Antibody Fv variants against a PilZ domain-containing protein

Target, a PilZ domain-containing protein from Microbacteriaceae: MTTTRPDEIRPDKATPTEPLAYPVPFLFDRSAPPRYRLRNASLETLTGIRFSLLGAGSMPVQAPITLGPGETAEIRIHGNDLARSTVLVVRWHRDNGDEYLWRASF

Starting antibody Fv: VH: EVQLVESGAEVKKPGSSVKVSCKASGYTATDYAIHWVRQAPGQGLEWMGGIIEEIDLAYYAQKFQGRVTITADESTSTAYMELSSLRSEDTAVYYCARATRDPYLYLDVWGQGTTVTVSS VL: QSALTQPASVSGSLGQSVTISCTGTSSDVGRLRKVSWYQQHPGKAPNLMIYETTRASGVSNRFSGSKSGNTASLTISGLQAEDEADYYCSSWGLSSSLVFGGGTKLTVL

Here is the predicted structure of the unmutated complex.
């Protein structure tokens, strides 16, 4: 179960019905290819962050990284027409250990 | 000039709620995190929580979970902190503060503080 | 009882140097990460002085920050009367919480 609010600990068994969503915590800056930047736009430390490409293009193999609140990673991705041909797959863990995935377009 | 201007002092009864506003000017408010920090009389600083406006996500210190709600209105560049079920130990000055952008952790601009007094 | 330990007070004479310590713990909440220092004069909002080892904009070079192991230090050289204030360290814990030390009152003699 996810919430539209941050990771709020429920103080007791209140049962309001509301949609629960965890927004993607990243901002992907595509303005300066082949240099791309991924910012952790949350107040969480995100761990096990790793990248792969679906489609054309290439990038270096990298070890998983950690980004604290507001921190940025730089990724070099090479390819022609990435916007039409490629999706960046970002995987990460939240501090509770749950794994998440986001498919970012170019 | 970069500024955070908070709403005026409040006197509240136990059991009620208070909502403090924090209006940002001089910068693009959605690019930064806003934190809320309070200070009881004669005491130190205590973090309550914060909000990242870009992703509309608020975070709360465990002590305040269930009693505090932090929101933002992008159209007015204003953040809000609402504390419910007030009790006398909630008497404090309530500050909003802007964090740096990388990381969202160094509080480089502070509001003037809002005094909230909880008494019967 | 803060997870970050600061001395309750320190004092120094005009023109001398003083160092204020901030000691964390091994726990996630109290471990020193992303340390910053704030100055607060009576009746005023706090003011960012140092983040990690960098001075905030407009802060005199008399203020410097350092860290060794699990202790961060704020050093104020050439003490002036206006340096008399409360000083707080802050750190970010792995459990997504910002933690402040208990504060240190600096008295300039």
């Amino acid at each position: 179960m996810t919430t539209t609010r941050p990771d709020e600990i429920r103080p007791d068994k209140a049962t309001p019905t509301e949609p629960l969503a965890y927004p993607v915590p990243f901002l992907f800056d595509r303005s300066a290819p082949p240099r791309y930047r991924l910012r952790n736009a949350s107040l969480e430390t995100l761990t096990g962050i790793r990248f792969s490409l679906l489609g054309a293009g290439s990038m270096p193999v990298q070890a998983p990284i950690t980004l604290g609140p507001g921190e940025t990673a730089e990724i070099r991705i090479h390819g022609n027409d990435l916007a039409r041909s490629t999706v960046l797959v970002v995987r990460w863990h939240r501090d509770n250990g749950d794994e998440y995935l986001w498919r970012a377009s170019f | 000039e970069v500024q955070l201007v908070e709403s005026g002092a409040e006197v509240k009864k136990p059991g009620s709620s208070v909502k403090v506003s924090c209006k940002a000017s001089g910068y693009t408010a959605t690019d930064y995190a806003i934190h809320w920090v309070r200070q009881a009389p004669g005491q130190g600083l205590e973090w309550m929580g914060g909000i990242i406006e870009e992703i509309d996500l608020a975070y709360y210190a465990q002590k305040f979970q269930g009693r505090v709600t932090i929101t933002a209105d992008e159209s007015t560049s204003t953040a809000y902190m609402e504390l419910s079920s007030l009790r006398s130990e909630d008497t404090a000055v309530y500050y909003c503060a802007r964090a740096t952008r990388d990381p969202y952790l160094y509080l480089d601009v502070w509001g003037q503080g809002t005094t909230v007094t909880v008494s019967s | 009882q803060s997870a970050l330990t600061q001395p309750a007070s320190v004092s120094g004479s005009l023109g001398q140097s003083v160092t204020i310590s901030c000691t964390g713990t091994s726990s996630d909440v109290g471990r020193l990460r992303k340390v910053s220092w704030y100055q607060q004069h009576p009746g005023k909002a706090p003011n960012l002085m140092i983040y990690e080892t960098t001075r905030a904009s407009g802060v005199s070079n008399r203020f410097s920050g350092s860290k060794s192991g699990n202790t961060a230090s704020l050093t104020i050289s050439g003490l002036q009367a206006e340096d008399e204030a409360d000083y707080y360290c802050s750190s970010w814990g792995l459990s997504s919480s910002l933690v402040f030390g208990g504060g240190t009152k600096l008295t300039v003699l």

The site centres on two target loop segments, A41 to E44 and the region around P69, flanked by the strand residues L27, R39 and E71. Heavy-chain CDR-H2 lies along the first segment, heavy-chain Y104 in CDR-H3 spans both, and the light chain reaches target L43, P69, E71 and D95. Numbering is sequential along each chain and follows no antibody scheme. All structures and binding changes here are computed predictions, not measurements. Each trial is compared with the reference, the best design so far, initially the starting Fv.

1. Heavy-chain A58W, R101Y and Y104W together make the modelled interaction weaker. In the reference, heavy-chain Y104 rests against target A41 to L43, P69 and G70, heavy-chain R101 hydrogen-bonds through its backbone to target R39, and heavy-chain A58 has no steady contact. The variant cannot be placed reliably, so its contacts do not identify the mutation responsible.

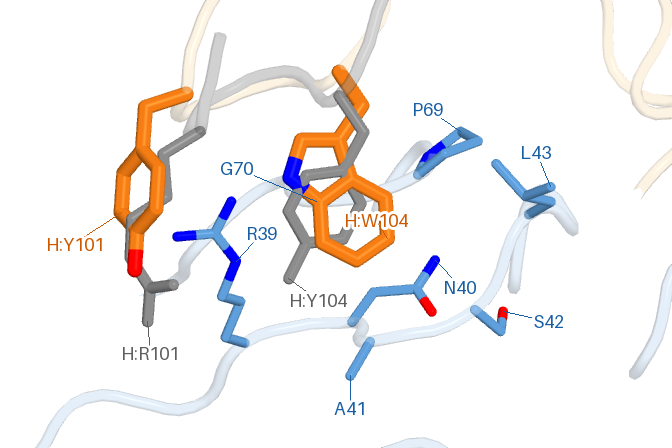
Heavy-chain Y104W and R101Y beside target R39 to L43, P69 and G70, with old side chains gray, new ones orange and target residues blue. Each close-up shows one of several predicted models, with close polar atoms joined by dashes; some don't hold up in repeat predictions, and the text doesn't count them.

2. Heavy-chain Y104P with light-chain W92Y and S96T is predicted to be severely damaging. The original residues cover target L43 and P69 and hydrogen-bond to target D95, while their replacements yield no trustworthy pose. Proline lacks both an aromatic ring and a backbone NH, so it may disturb packing and backbone pairing at target P69, though its effect is not isolated.

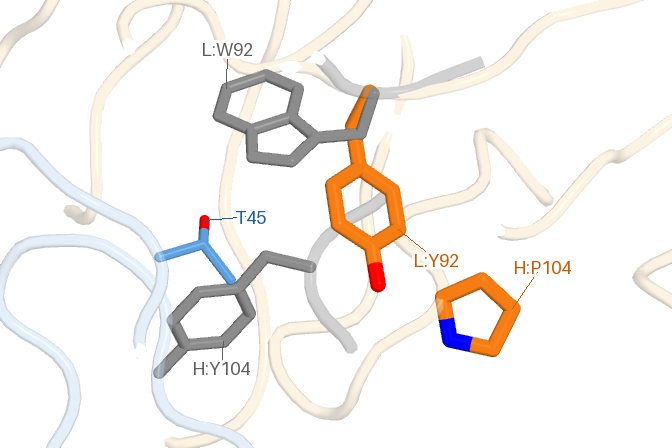
Heavy-chain Y104P and light-chain W92Y with target T45, the old binder overlaid on the new pose.

3. Heavy-chain I52N has a positive predicted effect. Isoleucine lies against target A41, S42 and L43; asparagine touches only A41 but hydrogen-bonds to its backbone. Nearby, heavy-chain A33 reaches target L43 and heavy-chain L57 reaches target Y22 and S42, while heavy-chain Y59 loses its bond to target E44. In this background, giving the loop's backbone a polar partner plausibly outweighs the lost contacts. The mutation is carried forward.

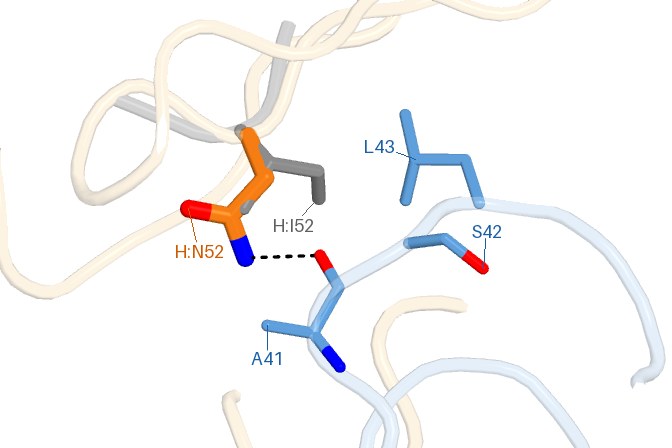
Heavy-chain I52N beside target A41, S42 and L43.

4. With heavy-chain A33M, I51Y and L105F, the modelled interaction gets much weaker. Beforehand, heavy-chain A33 sits against target L43, heavy-chain I51 only grazes it, and heavy-chain L105 meets target P69. All the replacements are larger, which suggests crowding, but the new pose is too uncertain to confirm it.

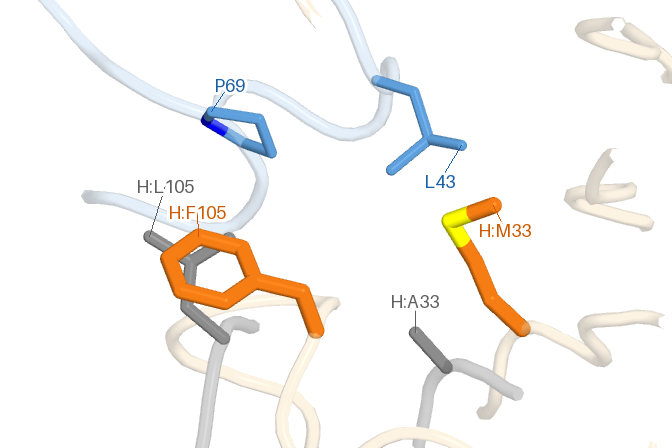
Heavy-chain A33M and L105F with target L43 and P69.

5. Heavy-chain Y104N alone is predicted to be highly damaging. The tyrosine touches target A41, L43, P69 and G70 and shares a backbone hydrogen bond with P69. With asparagine, no dependable arrangement emerges. A small polar amide probably cannot replace a broad ring lying across both target loops.

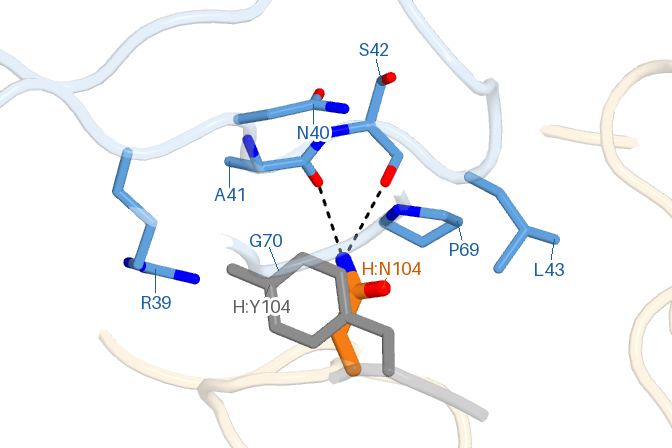
Heavy-chain Y104N with target R39 to L43, P69 and G70.

6. For heavy-chain N52T, T100G and Y104D, the predicted effect is strongly negative. The set replaces the asparagine bonded to target A41, a threonine without steady contacts, and the ring between the loops. The new contacts are uncertain. Trial 5 makes loss of the ring a likely contributor, without clearing the other mutations.

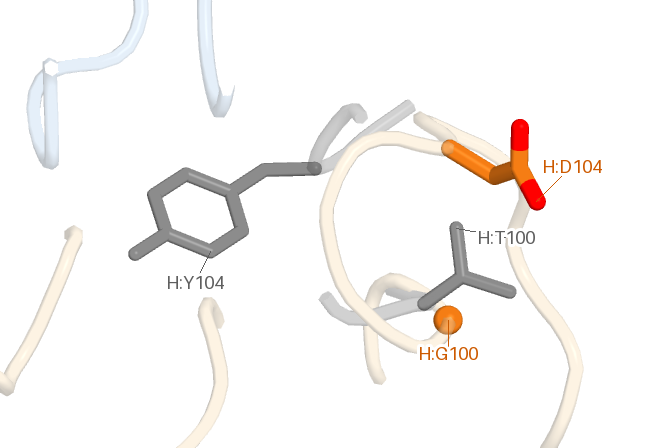
Heavy-chain Y104D and T100G, with the old binder superimposed on the new pose.

7. Heavy-chain I55T with light-chain W92Y is predicted to be advantageous. Heavy-chain I55 leans on target P25 and A41, whereas threonine only brushes A41. Light-chain W92 covers target L43, E44 and P69 and hydrogen-bonds to T45; in the shifted pose, tyrosine lies along target T45, G68 and E71, bonding to E71 and the G68 backbone. The backbone of light-chain G93 now bonds to target T45. A ring with a hydroxyl may suit this polar edge, but neither mutation is tested alone. Both join the reference.

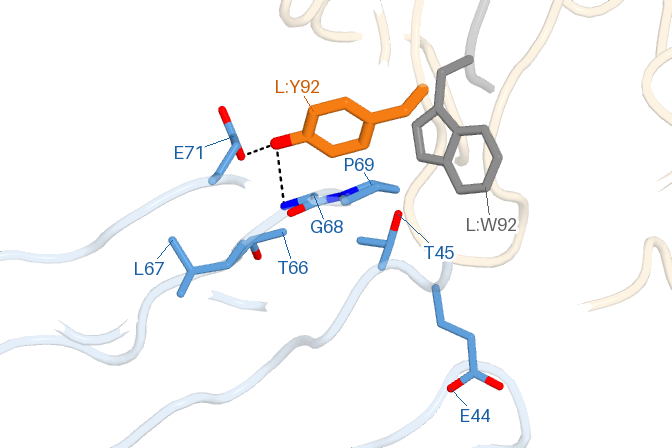
Light-chain W92Y among target E44, T45, T66 to P69 and E71.

8. Combining heavy-chain N52I and E53P with light-chain K34Y makes the modelled interaction stronger. Heavy-chain I52 gives up the hydrogen bond to the target A41 backbone and nestles against A41 and S42. As the pose shifts, heavy-chain T55 takes over that bond, so the loop has both nonpolar cover and a polar partner. Light-chain Y34 replaces lysine's salt bridge to target E71 with a hydrogen bond and stays packed against it. Heavy-chain position 53 has no steady contact before or after, though proline might stiffen CDR-H2. The credit cannot be divided, and all three mutations are kept.

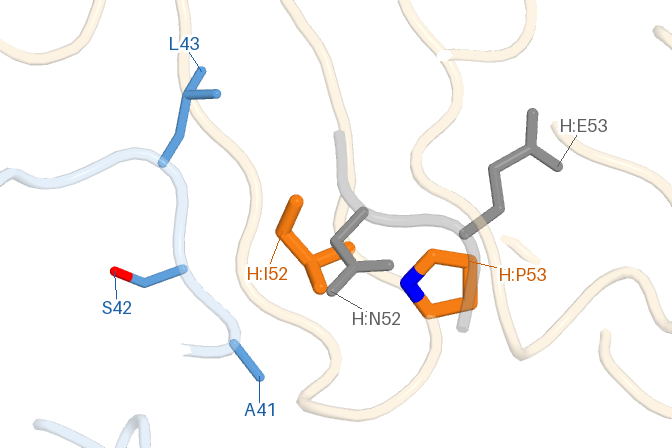
Heavy-chain N52I and E53P near target A41, S42 and L43.

9. Heavy-chain T55I and Y104N with light-chain Y34D have a large negative predicted effect. The pose moves, and heavy-chain I55 touches target P25, L27, A41 and S42 but loses the bond to the A41 backbone. Heavy-chain N104 bonds to the backbone of target A41 and S42 instead of P69. Light-chain D34 loses target E71, perhaps through repulsion between carboxylates. The new contacts, including a salt bridge from heavy-chain E54 to target R39, apparently do not compensate.

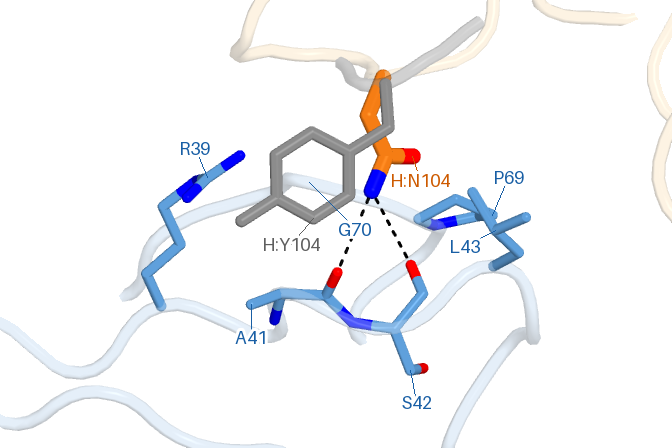
Heavy-chain Y104N with target R39, A41 to L43, P69 and G70, the old binder overlaid on the new pose.

10. Heavy-chain I52T makes the modelled interaction much weaker. Threonine keeps isoleucine's contacts with target A41 and S42, adds L43 and hydrogen-bonds to the A41 backbone, so the local contacts do not explain the drop. Elsewhere, heavy-chain L57 leaves target S42 and heavy-chain Y59 loses its bond to target E44. Unlike in trial 3, heavy-chain T55 already serves the target A41 backbone, so another polar partner may have little to offer.

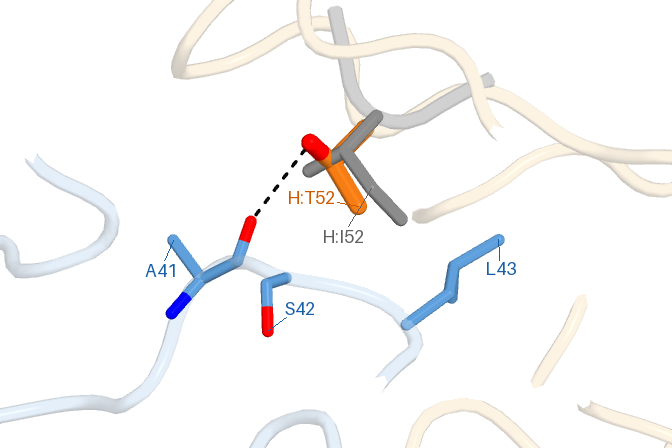
Heavy-chain I52T beside target A41, S42 and L43.

11. Heavy-chain L57Y and L105R are predicted to be very damaging as a pair. Heavy-chain L57 touches target P23, P25 and S42, while tyrosine meets Y22 and P23. Heavy-chain R105 retains leucine's contact with target P69 and adds a bond to the L43 backbone. The pose shifts, breaking the bonds from heavy-chain T55 to target A41 and from light-chain Y92 to target L43. The larger side chains may displace their neighbours.

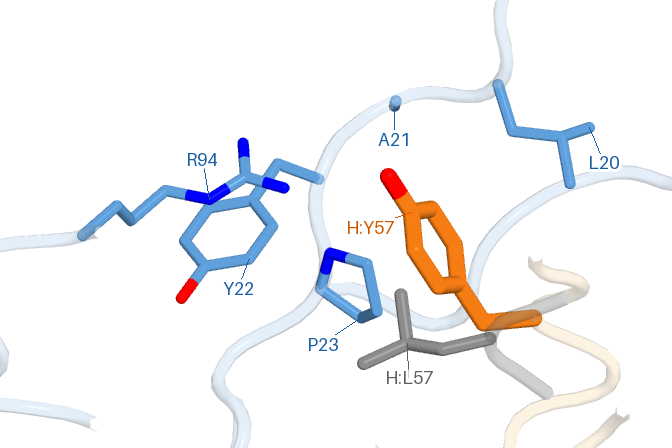
Heavy-chain L57Y with target L20 to P23 and R94, the old binder superimposed on the new pose.

12. Light-chain Y34M has a sharply negative predicted effect. Methionine still touches target E71 but lacks the hydroxyl that bonds to it. The Fv repositions: light-chain R33 gains a salt bridge to target E71, while heavy-chain I52, T55 and L57 lose contacts at target A41 and S42. The tyrosine may therefore help hold an orientation that also suits the heavy chain.

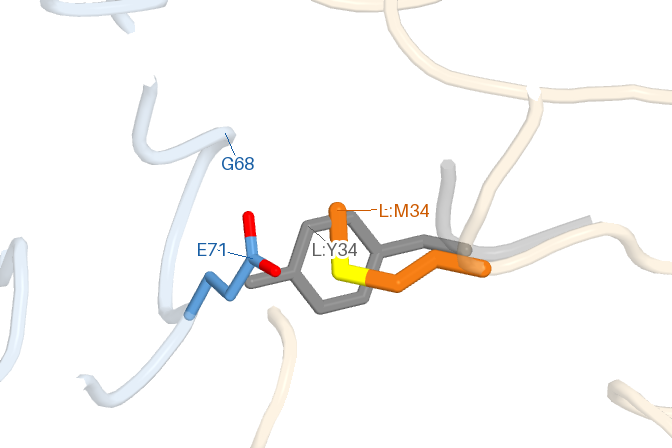
Light-chain Y34M with target G68 and E71, the old binder overlaid on the new pose.

13. With heavy-chain I52T, E54Q and T55E, the modelled interaction gets weaker. Heavy-chain T52 again bonds to the target A41 backbone, and heavy-chain Q54 stays against target L27. Heavy-chain E55 loses threonine's bond and only skims target V24, P25 and A41. The penalty is milder than for heavy-chain I52T alone, possibly because the new backbone bond now replaces one instead of duplicating it.

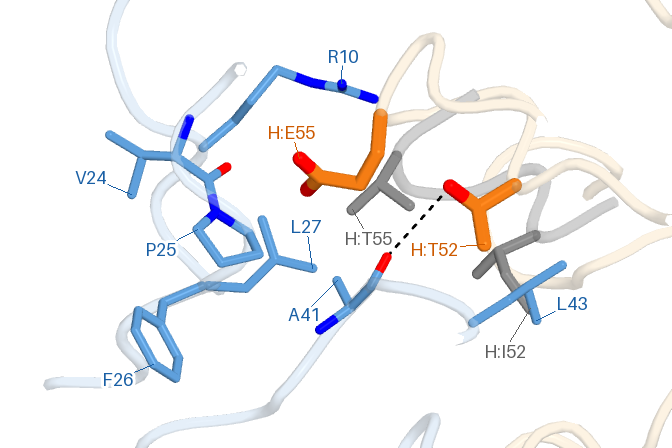
Heavy-chain I52T and T55E near target V24 to L27, A41 and L43.

14. Heavy-chain E54N is predicted to be tolerated, with essentially no change. Both side chains rest against target L27, suggesting that this contact does not need a negative charge. Added contacts elsewhere, including a bond from light-chain S96 to target D95, bring no clear benefit. The reference keeps glutamate.

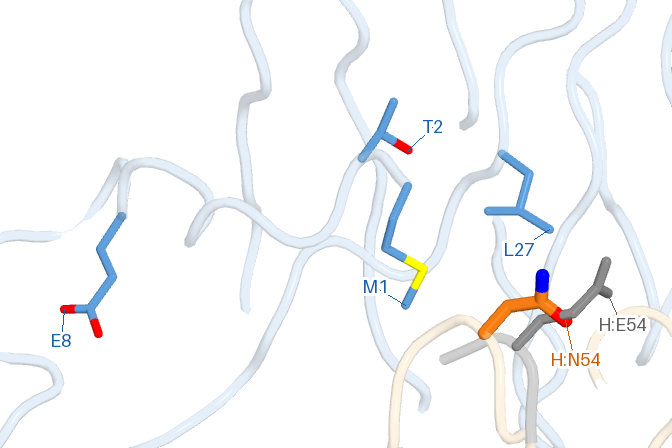
Heavy-chain E54N with target M1, T2, E8 and L27.

15. Heavy-chain Y104I with light-chain S96N leaves the modelled interaction far weaker. In a shifted pose, isoleucine preserves the backbone bond to target P69 and touches L43 and P69, but loses tyrosine's reach to A41, S42 and G70. Light-chain position 96 goes from grazing target L43 and E44 to no steady contact. Hydrophobicity alone seems not to replace the ring, although the light-chain mutation may contribute.

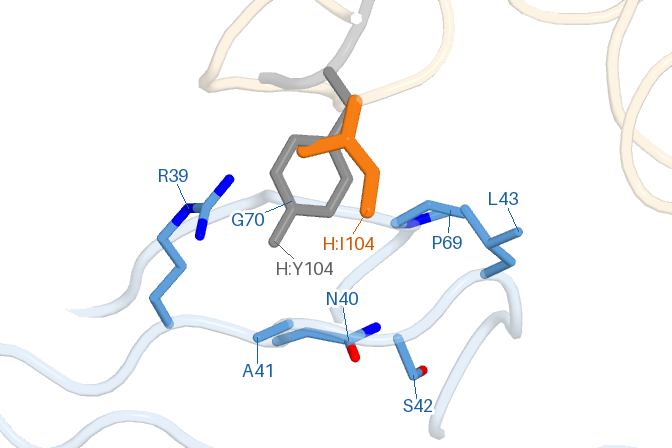
Heavy-chain Y104I beside target R39 to L43, P69 and G70.

16. The predicted effect of heavy-chain R101Y and Y104N is strongly negative. Heavy-chain Y101 removes a positive charge near target R39, keeps the backbone bond and adds a side-chain bond, all of which looks favorable. Heavy-chain N104, however, retains only target P69, losing A41, S42 and G70. Consistent with trial 5, the missing ring probably outweighs any benefit at target R39.

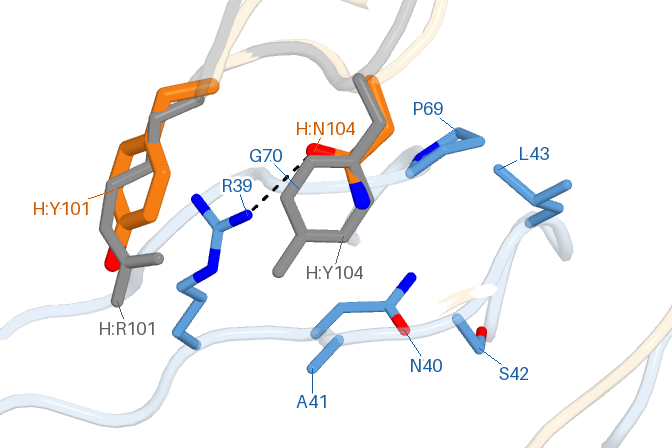
Heavy-chain Y104N and R101Y with target R39 to L43, P69 and G70.

The best design overall is the variant from trial 8: VH: EVQLVESGAEVKKPGSSVKVSCKASGYTATDYAIHWVRQAPGQGLEWMGGIIPETDLAYYAQKFQGRVTITADESTSTAYMELSSLRSEDTAVYYCARATRDPYLYLDVWGQGTTVTVSS VL: QSALTQPASVSGSLGQSVTISCTGTSSDVGRLRYVSWYQQHPGKAPNLMIYETTRASGVSNRFSGSKSGNTASLTISGLQAEDEADYYCSSYGLSSSLVFGGGTKLTVL

It differs from the start by heavy-chain E53P and I55T and light-chain K34Y and W92Y, with heavy-chain position 52 back at isoleucine. Its interface is confidently modelled, and its predicted binding is far stronger than that of the starting Fv.

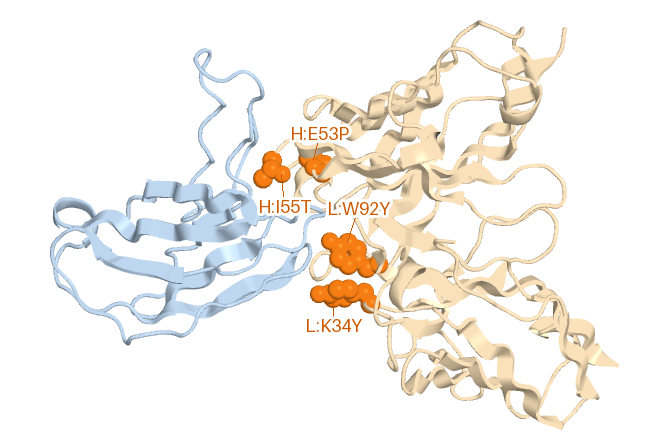
The whole final complex, with the target pale blue, the binder pale orange and side chains that differ from the start as orange spheres.

Against this target, the predictions favor a tyrosine at heavy-chain 104, bridging the target's A41 and P69 loops. Every variant replacing it fares worse, though only asparagine is tested alone. Along target A41 and S42, they favor nonpolar cover combined with a neutral hydrogen-bond partner for the backbone, best supplied here by heavy-chain I52 and T55. Heavy-chain L57 and L105 cover the target's prolines, heavy-chain H35, W47 and Y59 meet target L43, and heavy-chain 54 accepts glutamate or asparagine.

On the light chain, the favored design uses tyrosines that both pack and hydrogen-bond: Y34 at target E71, and Y92 against target P69 with bonds to T45 and the L43 backbone. The predictions argue against methionine at light-chain 34 and against threonine at heavy-chain 52 alongside T55. Less certainly, since the evidence comes from combined mutations, they disfavor acidic residues at light-chain 34 or heavy-chain 55 and extra bulk at heavy-chain 33, 51, 57 and 105.